Mutating an antibody Fv against a heavy metal-binding domain-containing protein

The target is a heavy metal-binding domain-containing protein from Enterococcaceae, or possibly one domain of it.

Target sequence (residues named without a prefix): MSTHEQNQDYYVKEILLSTGNVNRPYIVRDIAFATETFDLDVFNESSDLNELLSGVKQQLKERAASYGASAVINCHFDHNHINDGEHKYIKIFAYGTIVQYTQTTIG

Starting Fv (heavy chain HC and light chain LC, each numbered sequentially): VH: EVQLLESGGRLVQPGGSLTLSCAASGFKFDISAMSWLRQAPGKGLEWVSGIDSDGDRIYYAASVKGRFTISRDNSKNTLYLQMNSLTADDTAVYYCAKGKRSFTPGSELLYWGQGTLVTVSS VL: DIQMTQSPSTLSASVGDRVNITCRASQSIGNNLAWYQQKPGKAPKFLMYKASKLYTGVPSRFSGSGSGTEFTLTISSLQPDDFATYYCQHSDFYSMTFGQGTKVEIK

Every structure and binding outcome described here comes from computational prediction, with nothing measured.

The first design makes HC K100T in CDR-H3, where the lysine touches target F43 and forms a backbone hydrogen bond with D39. Predicted affinity is about unchanged, so the starting Fv remains the parent sequence, the best so far. In a shifted pose, threonine touches V42 and keeps the D39 bond, which needs no particular side chain.

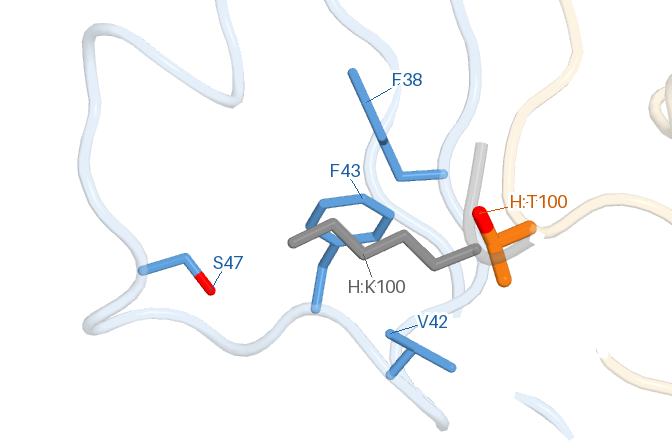
HC K100T near F38, V42 and F43, with the old side chain gray, the new one orange and target residues blue. Here and below, any dashes link polar atoms that lie close in one sampled model; the text goes by what most predictions agree on, which may be fewer bonds.

Next come HC F103E, LC K53R and LC Y55R. The phenylalanine lies against E36 and Q59, while in CDR-L2 the lysine pairs with E51 and the tyrosine contacts F43 and the V42 backbone. This design outperforms in silico and becomes the parent sequence. The pose moves, glutamate keeps the same neighbors, both arginines only graze the target, and HC K65 gains a salt bridge to E5. These contacts offer no clear explanation, and no single mutation can be credited.

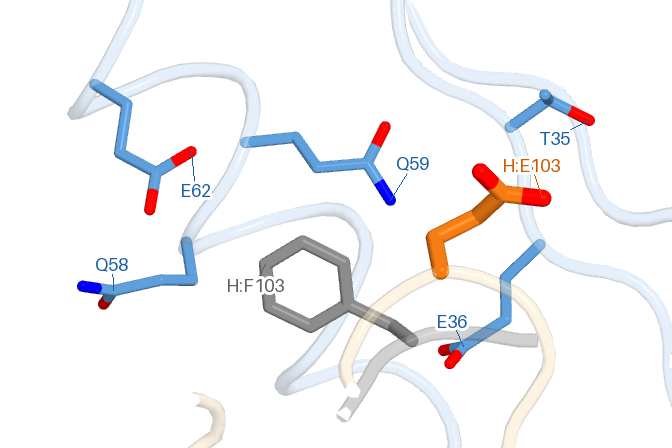
HC F103E beside target E36, Q58 and Q59.

HC G55L, HC E103D and LC F93Y follow. The glycine has no stable contact, the glutamate touches E36 and Q59, and the CDR-L3 phenylalanine rests on target helix residues S54, G55 and Q58. The calculation strongly disfavors the set, and it is dropped. No reliable binding geometry emerges, so the cause cannot be traced.

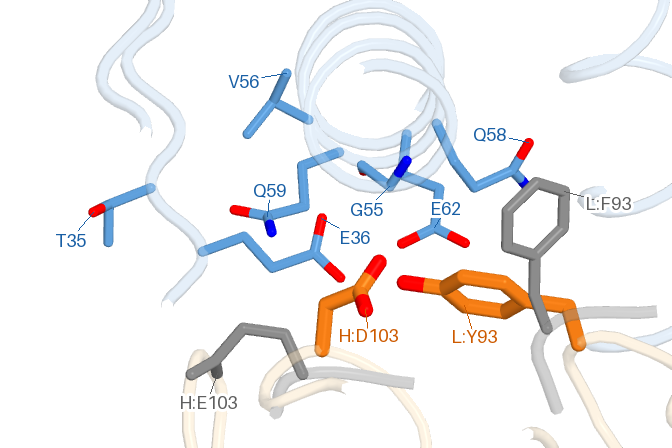
HC E103D and LC F93Y with target E36, G55, Q58 and Q59.

HC R57L replaces an arginine that touches Q59 and pairs with E62, and LC T56K replaces a threonine hydrogen-bonded to E45. Together they are predicted to be harmless but no help, and neither is kept. Leucine loses hold of the target, while lysine bonds to the backbone of D41 and V42 and lies along that loop. Gain and loss may cancel.

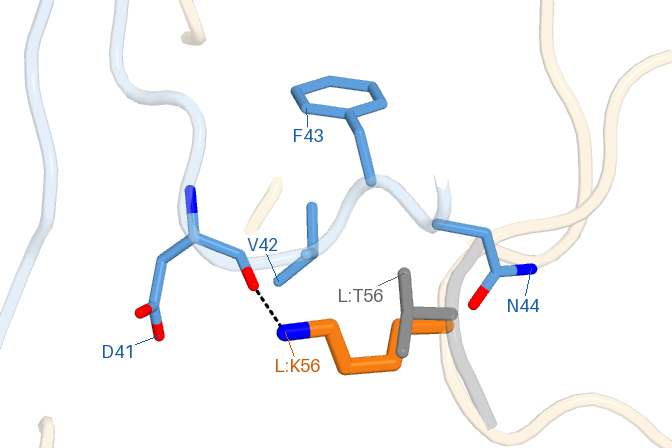
LC T56K at target D41 to N44, with the old binder superimposed on the new pose.

Another design pairs HC S102Q with LC F93W. The serine sits against T37 and bonds to its backbone, and the phenylalanine covers S54, G55 and Q58. Predicted affinity falls sharply, so the parent sequence stands. Glutamine still bonds to T37 and tryptophan covers the same patch, but the pose shifts and HC R101 loses its packing against E36. One or both larger side chains may crowd the interface.

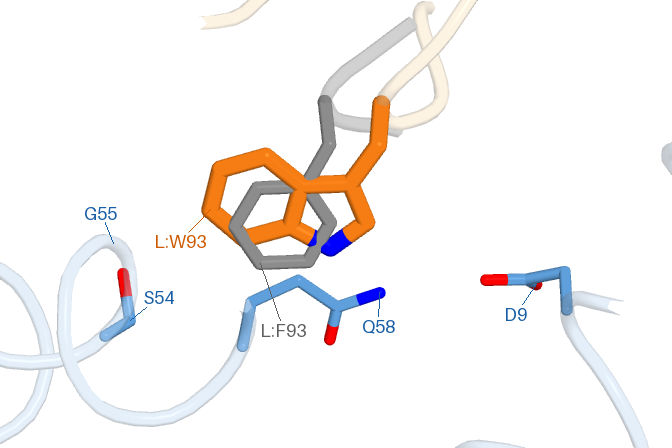
LC F93W with target S54, G55 and Q58.

Two tyrosines are tried in HC E103Y and LC T56Y, replacing the glutamate beside E36 and Q59 and the threonine bonded to E45. The modelled interaction stays about as strong, and neither is adopted. HC Y103 reaches further across the helix and bonds to E62, whereas LC Y56 gives up the E45 bonds, possibly offsetting any benefit.

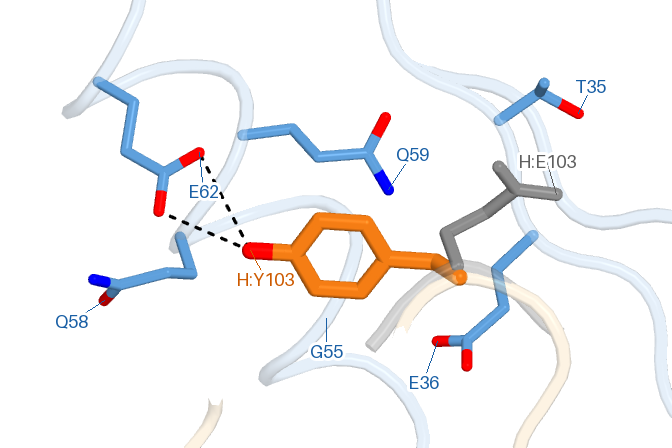
HC E103Y among target E36, G55, Q58, Q59 and E62.

HC K100S is tested alone. In the current parent sequence, this lysine touches V42 and forms a salt bridge with E51. Predicted affinity rises, and the serine is carried forward. It nestles against F38 and F43 and restores the backbone bond to D39, while HC E108 no longer sits close to the like-charged E51. A small residue probably lets CDR-H3 settle against the target strand, although threonine brought no gain in the starting background.

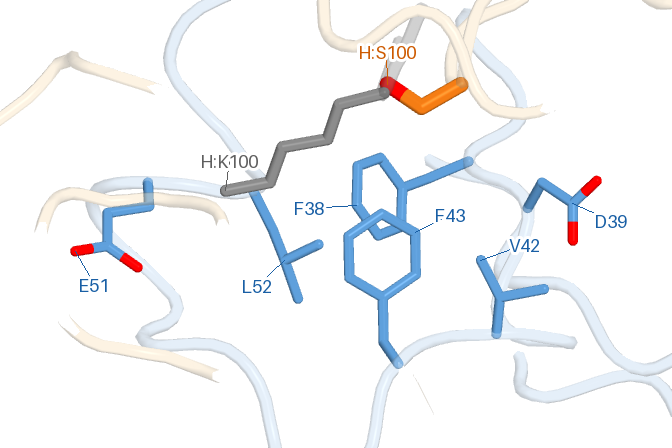
HC K100S with target F38, D39, F43 and E51.

HC D56S is then combined with two reversions, HC E103F and LC R55Y. The aspartate has no lasting contact, the glutamate engages E36, and the arginine contacts V42 and N44. The design underperforms in silico by a wide margin and is discarded. Both rings find partners, phenylalanine on E36 and the helix and tyrosine on D41 and V42. However, HC S100 leaves F38, HC R101 loses its bond to the E51 backbone, and HC K28 loses a salt bridge to D84, suggesting that the new packing displaces more useful contacts.

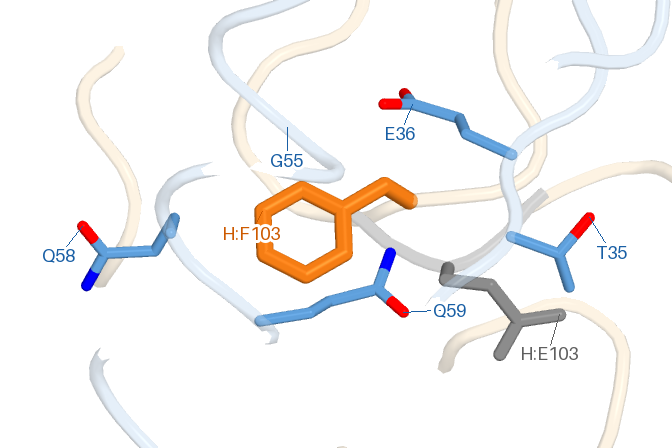
HC E103F near target E36, G55, Q58 and Q59.

HC D52N removes a charge from a CDR-H2 position with no consistent target contact. The calculation is indifferent, and aspartate stays for this round. Asparagine does not engage the target either, which fits the lack of effect.

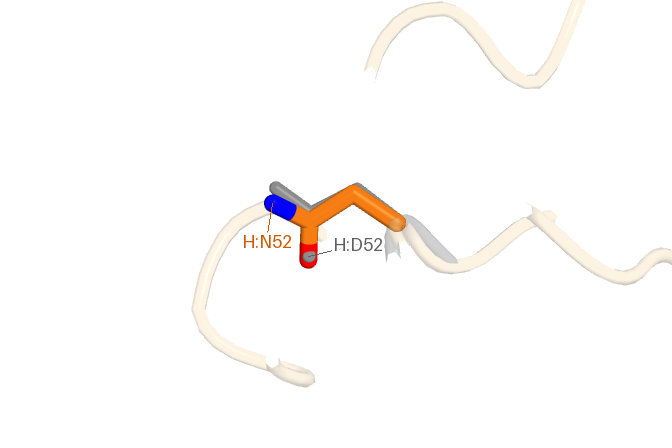
HC D52N, with no target residue near enough to draw.

HC S100F and HC R101Y alter neighboring positions. The serine contacts F38, D39 and F43, while the arginine lies on F38, forms a salt bridge with E36 and bonds to the backbone of E51 and L52. The modelled interaction gets much weaker, and both are rejected. The rings pack against F38 and tyrosine makes hydrogen bonds of its own, but the D39 backbone bond and E36 salt bridge disappear. Aromatic bulk seems a poor substitute for those polar anchors.

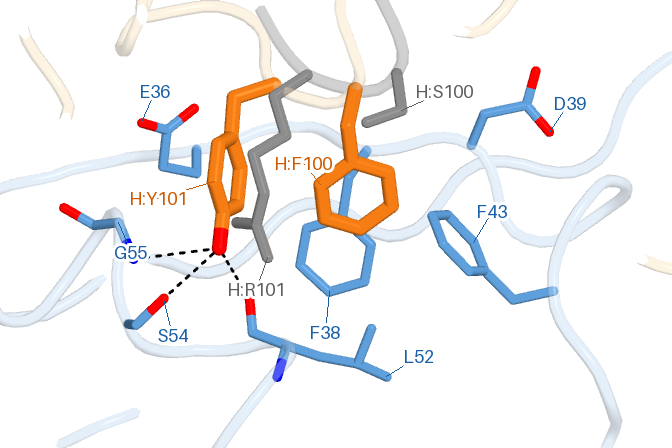
HC S100F and HC R101Y with target E36, F38, D39, F43 and L52.

LC Y49F takes the hydroxyl off a framework tyrosine that rests on F43. This mutation is predicted to be harmful, so tyrosine stays. The ring still meets F43, but LC N31 loses a hydrogen bond to E51 and HC K28 its salt bridge to D84. The hydroxyl may help position the Fv, though the local contacts do not show how.

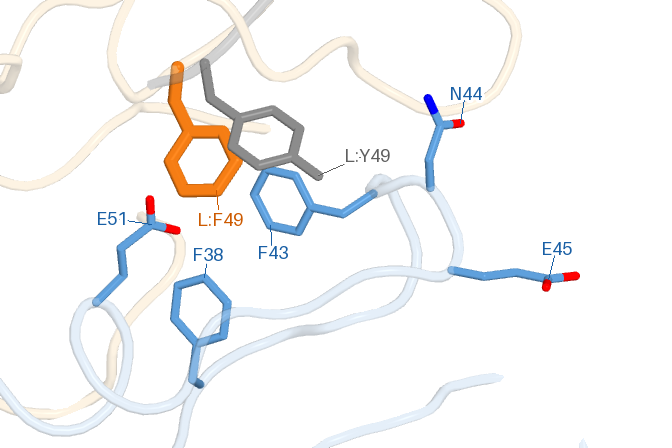
LC Y49F beside target F43, N44 and E45.

HC D52N returns, now with HC P105I in CDR-H3. Neither original residue contacts the target consistently. The pair is favored by the calculation and enters the parent sequence. The new residues also stay off the target, while HC E103 regains Q59. Since HC D52N alone was neutral, the gain likely comes from HC P105I, alone or in combination, perhaps because removing proline lets the loop adjust.

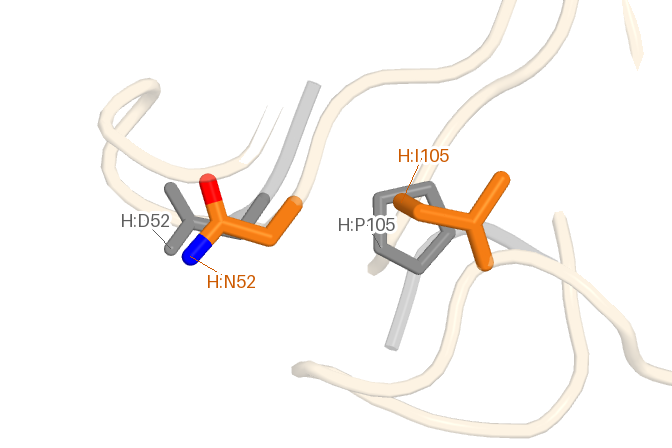
HC D52N and HC P105I, with no target residue close enough to show.

The next design carries HC I58V, HC T104Q and LC F93W. The isoleucine touches M1, the threonine bonds to E36 through both backbone and side chain, and the phenylalanine lies on S54 and Q58. Predicted affinity falls, and the set is left behind. Valine no longer holds M1, and glutamine keeps only the backbone bond. Tryptophan extends to E62 as LC Y94 loses its packing there. Any of these could contribute.

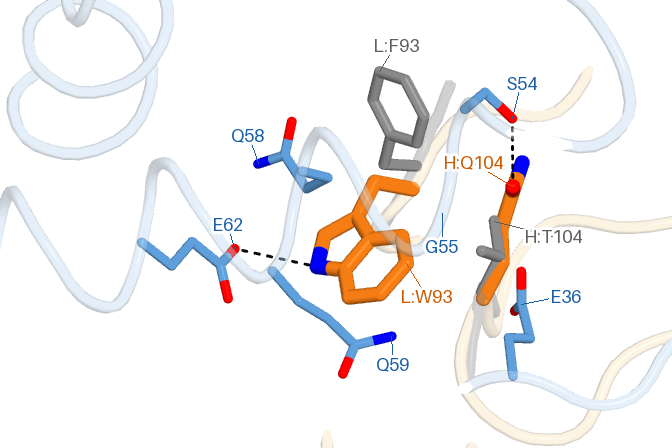
LC F93W and HC T104Q with target E36, Q58 and E62.

HC Y59I, HC S102L and LC Y94A each remove a hydroxyl. HC Y59 only brushes H4 and E62, HC S102 bonds to the T37 backbone, and LC Y94 bonds to Q58 and E62. The combination is predicted to be very harmful and is not kept. The complex cannot be placed with confidence, so lost side-chain hydrogen bonds are only a plausible cause.

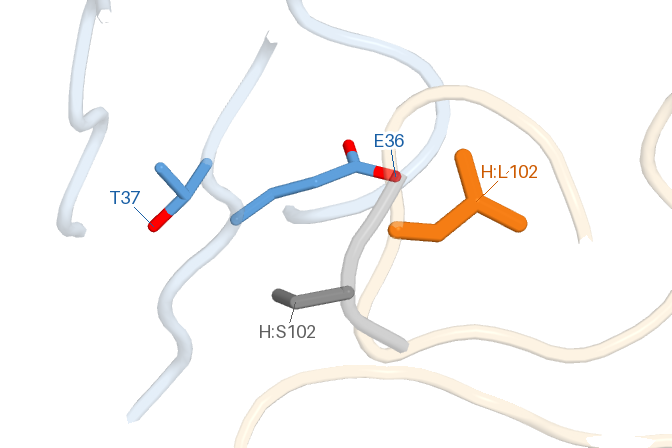
HC S102L next to target E36 and T37.

With HC Y59A, HC T104N and LC F93E, the residues replaced are that peripheral tyrosine, the threonine bonded to E36 and the ring on S54 and Q58. The design is heavily disfavored by the calculation, leaving the parent sequence in place. Alanine has no stable contact, asparagine retains just the backbone bond, glutamate touches only Q58, and LC Y94 loses its Q58 bond. An acid probably suits this acidic target's helix less well than a ring, but the effects cannot be separated.

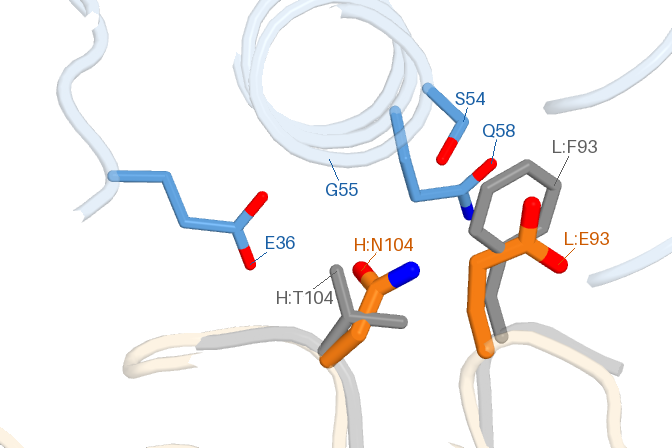
LC F93E and HC T104N with target E36, S54 and Q58.

HC S102R, LC L54D and LC F93S change the serine on T37, a leucine whose backbone bonds to N44, and the same ring on S54 and Q58. The modelled interaction weakens, and none is retained. The main-chain bonds to T37 and N44 survive, but LC S93 hardly reaches Q58, HC S100 leaves F38, and HC R101 loses its bonds to E51 and L52. Reduced helix packing and a disturbed CDR-H3 may both play a part.

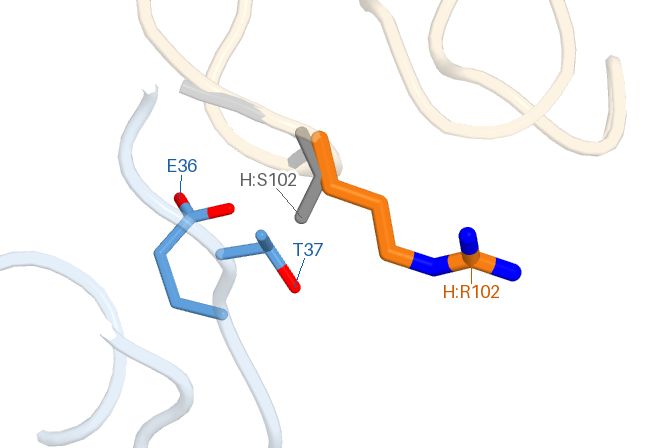
HC S102R at target E36 and T37.

The best design overall carries HC D52N, HC K100S, HC F103E, HC P105I, LC K53R and LC Y55R. It far outperforms the starting Fv in silico, and its interface is predicted with confidence.

Final sequence: VH: EVQLLESGGRLVQPGGSLTLSCAASGFKFDISAMSWLRQAPGKGLEWVSGINSDGDRIYYAASVKGRFTISRDNSKNTLYLQMNSLTADDTAVYYCAKGSRSETIGSELLYWGQGTLVTVSS VL: DIQMTQSPSTLSASVGDRVNITCRASQSIGNNLAWYQQKPGKAPKFLMYKASRLRTGVPSRFSGSGSGTEFTLTISSLQPDDFATYYCQHSDFYSMTFGQGTKVEIK

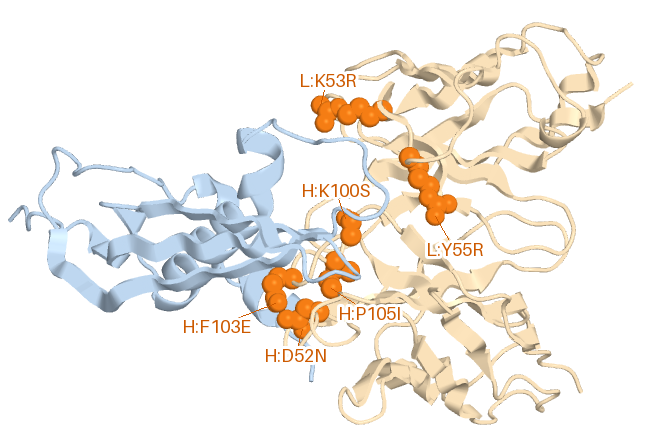
The whole final complex, with the target pale blue, the binder pale orange and side chains that differ from the start as orange spheres.

Against this target, the predictions favor a CDR-H3 that lies closely along the strand from E36 to D39. That means a small serine at HC 100, arginine at HC 101 to pair with E36, and short hydroxyl side chains at HC 102 and HC 104 for T37 and E36. Of these, only the serine at HC 100 is supported by a single mutation. Glutamate at HC 103, isoleucine at HC 105 and arginines at LC 53 and LC 55 are favored as parts of combinations.

Around that core, HC K28, HC R57, HC K98 and LC R53 meet the acidic D84, E62, D39 and E51, while HC L110, LC F46 and LC Y49 cover the hydrophobic patch at V42 and F43. The calculation prefers tyrosine to phenylalanine at LC 49, and favors keeping LC F93 and LC Y94 on the helix. Every design replacing LC F93 or HC S102 underperforms in silico, though always with other mutations present. The predictions argue against trading the strand's hydrogen bonds and salt bridges for bulkier side chains, even when those touch more of the target.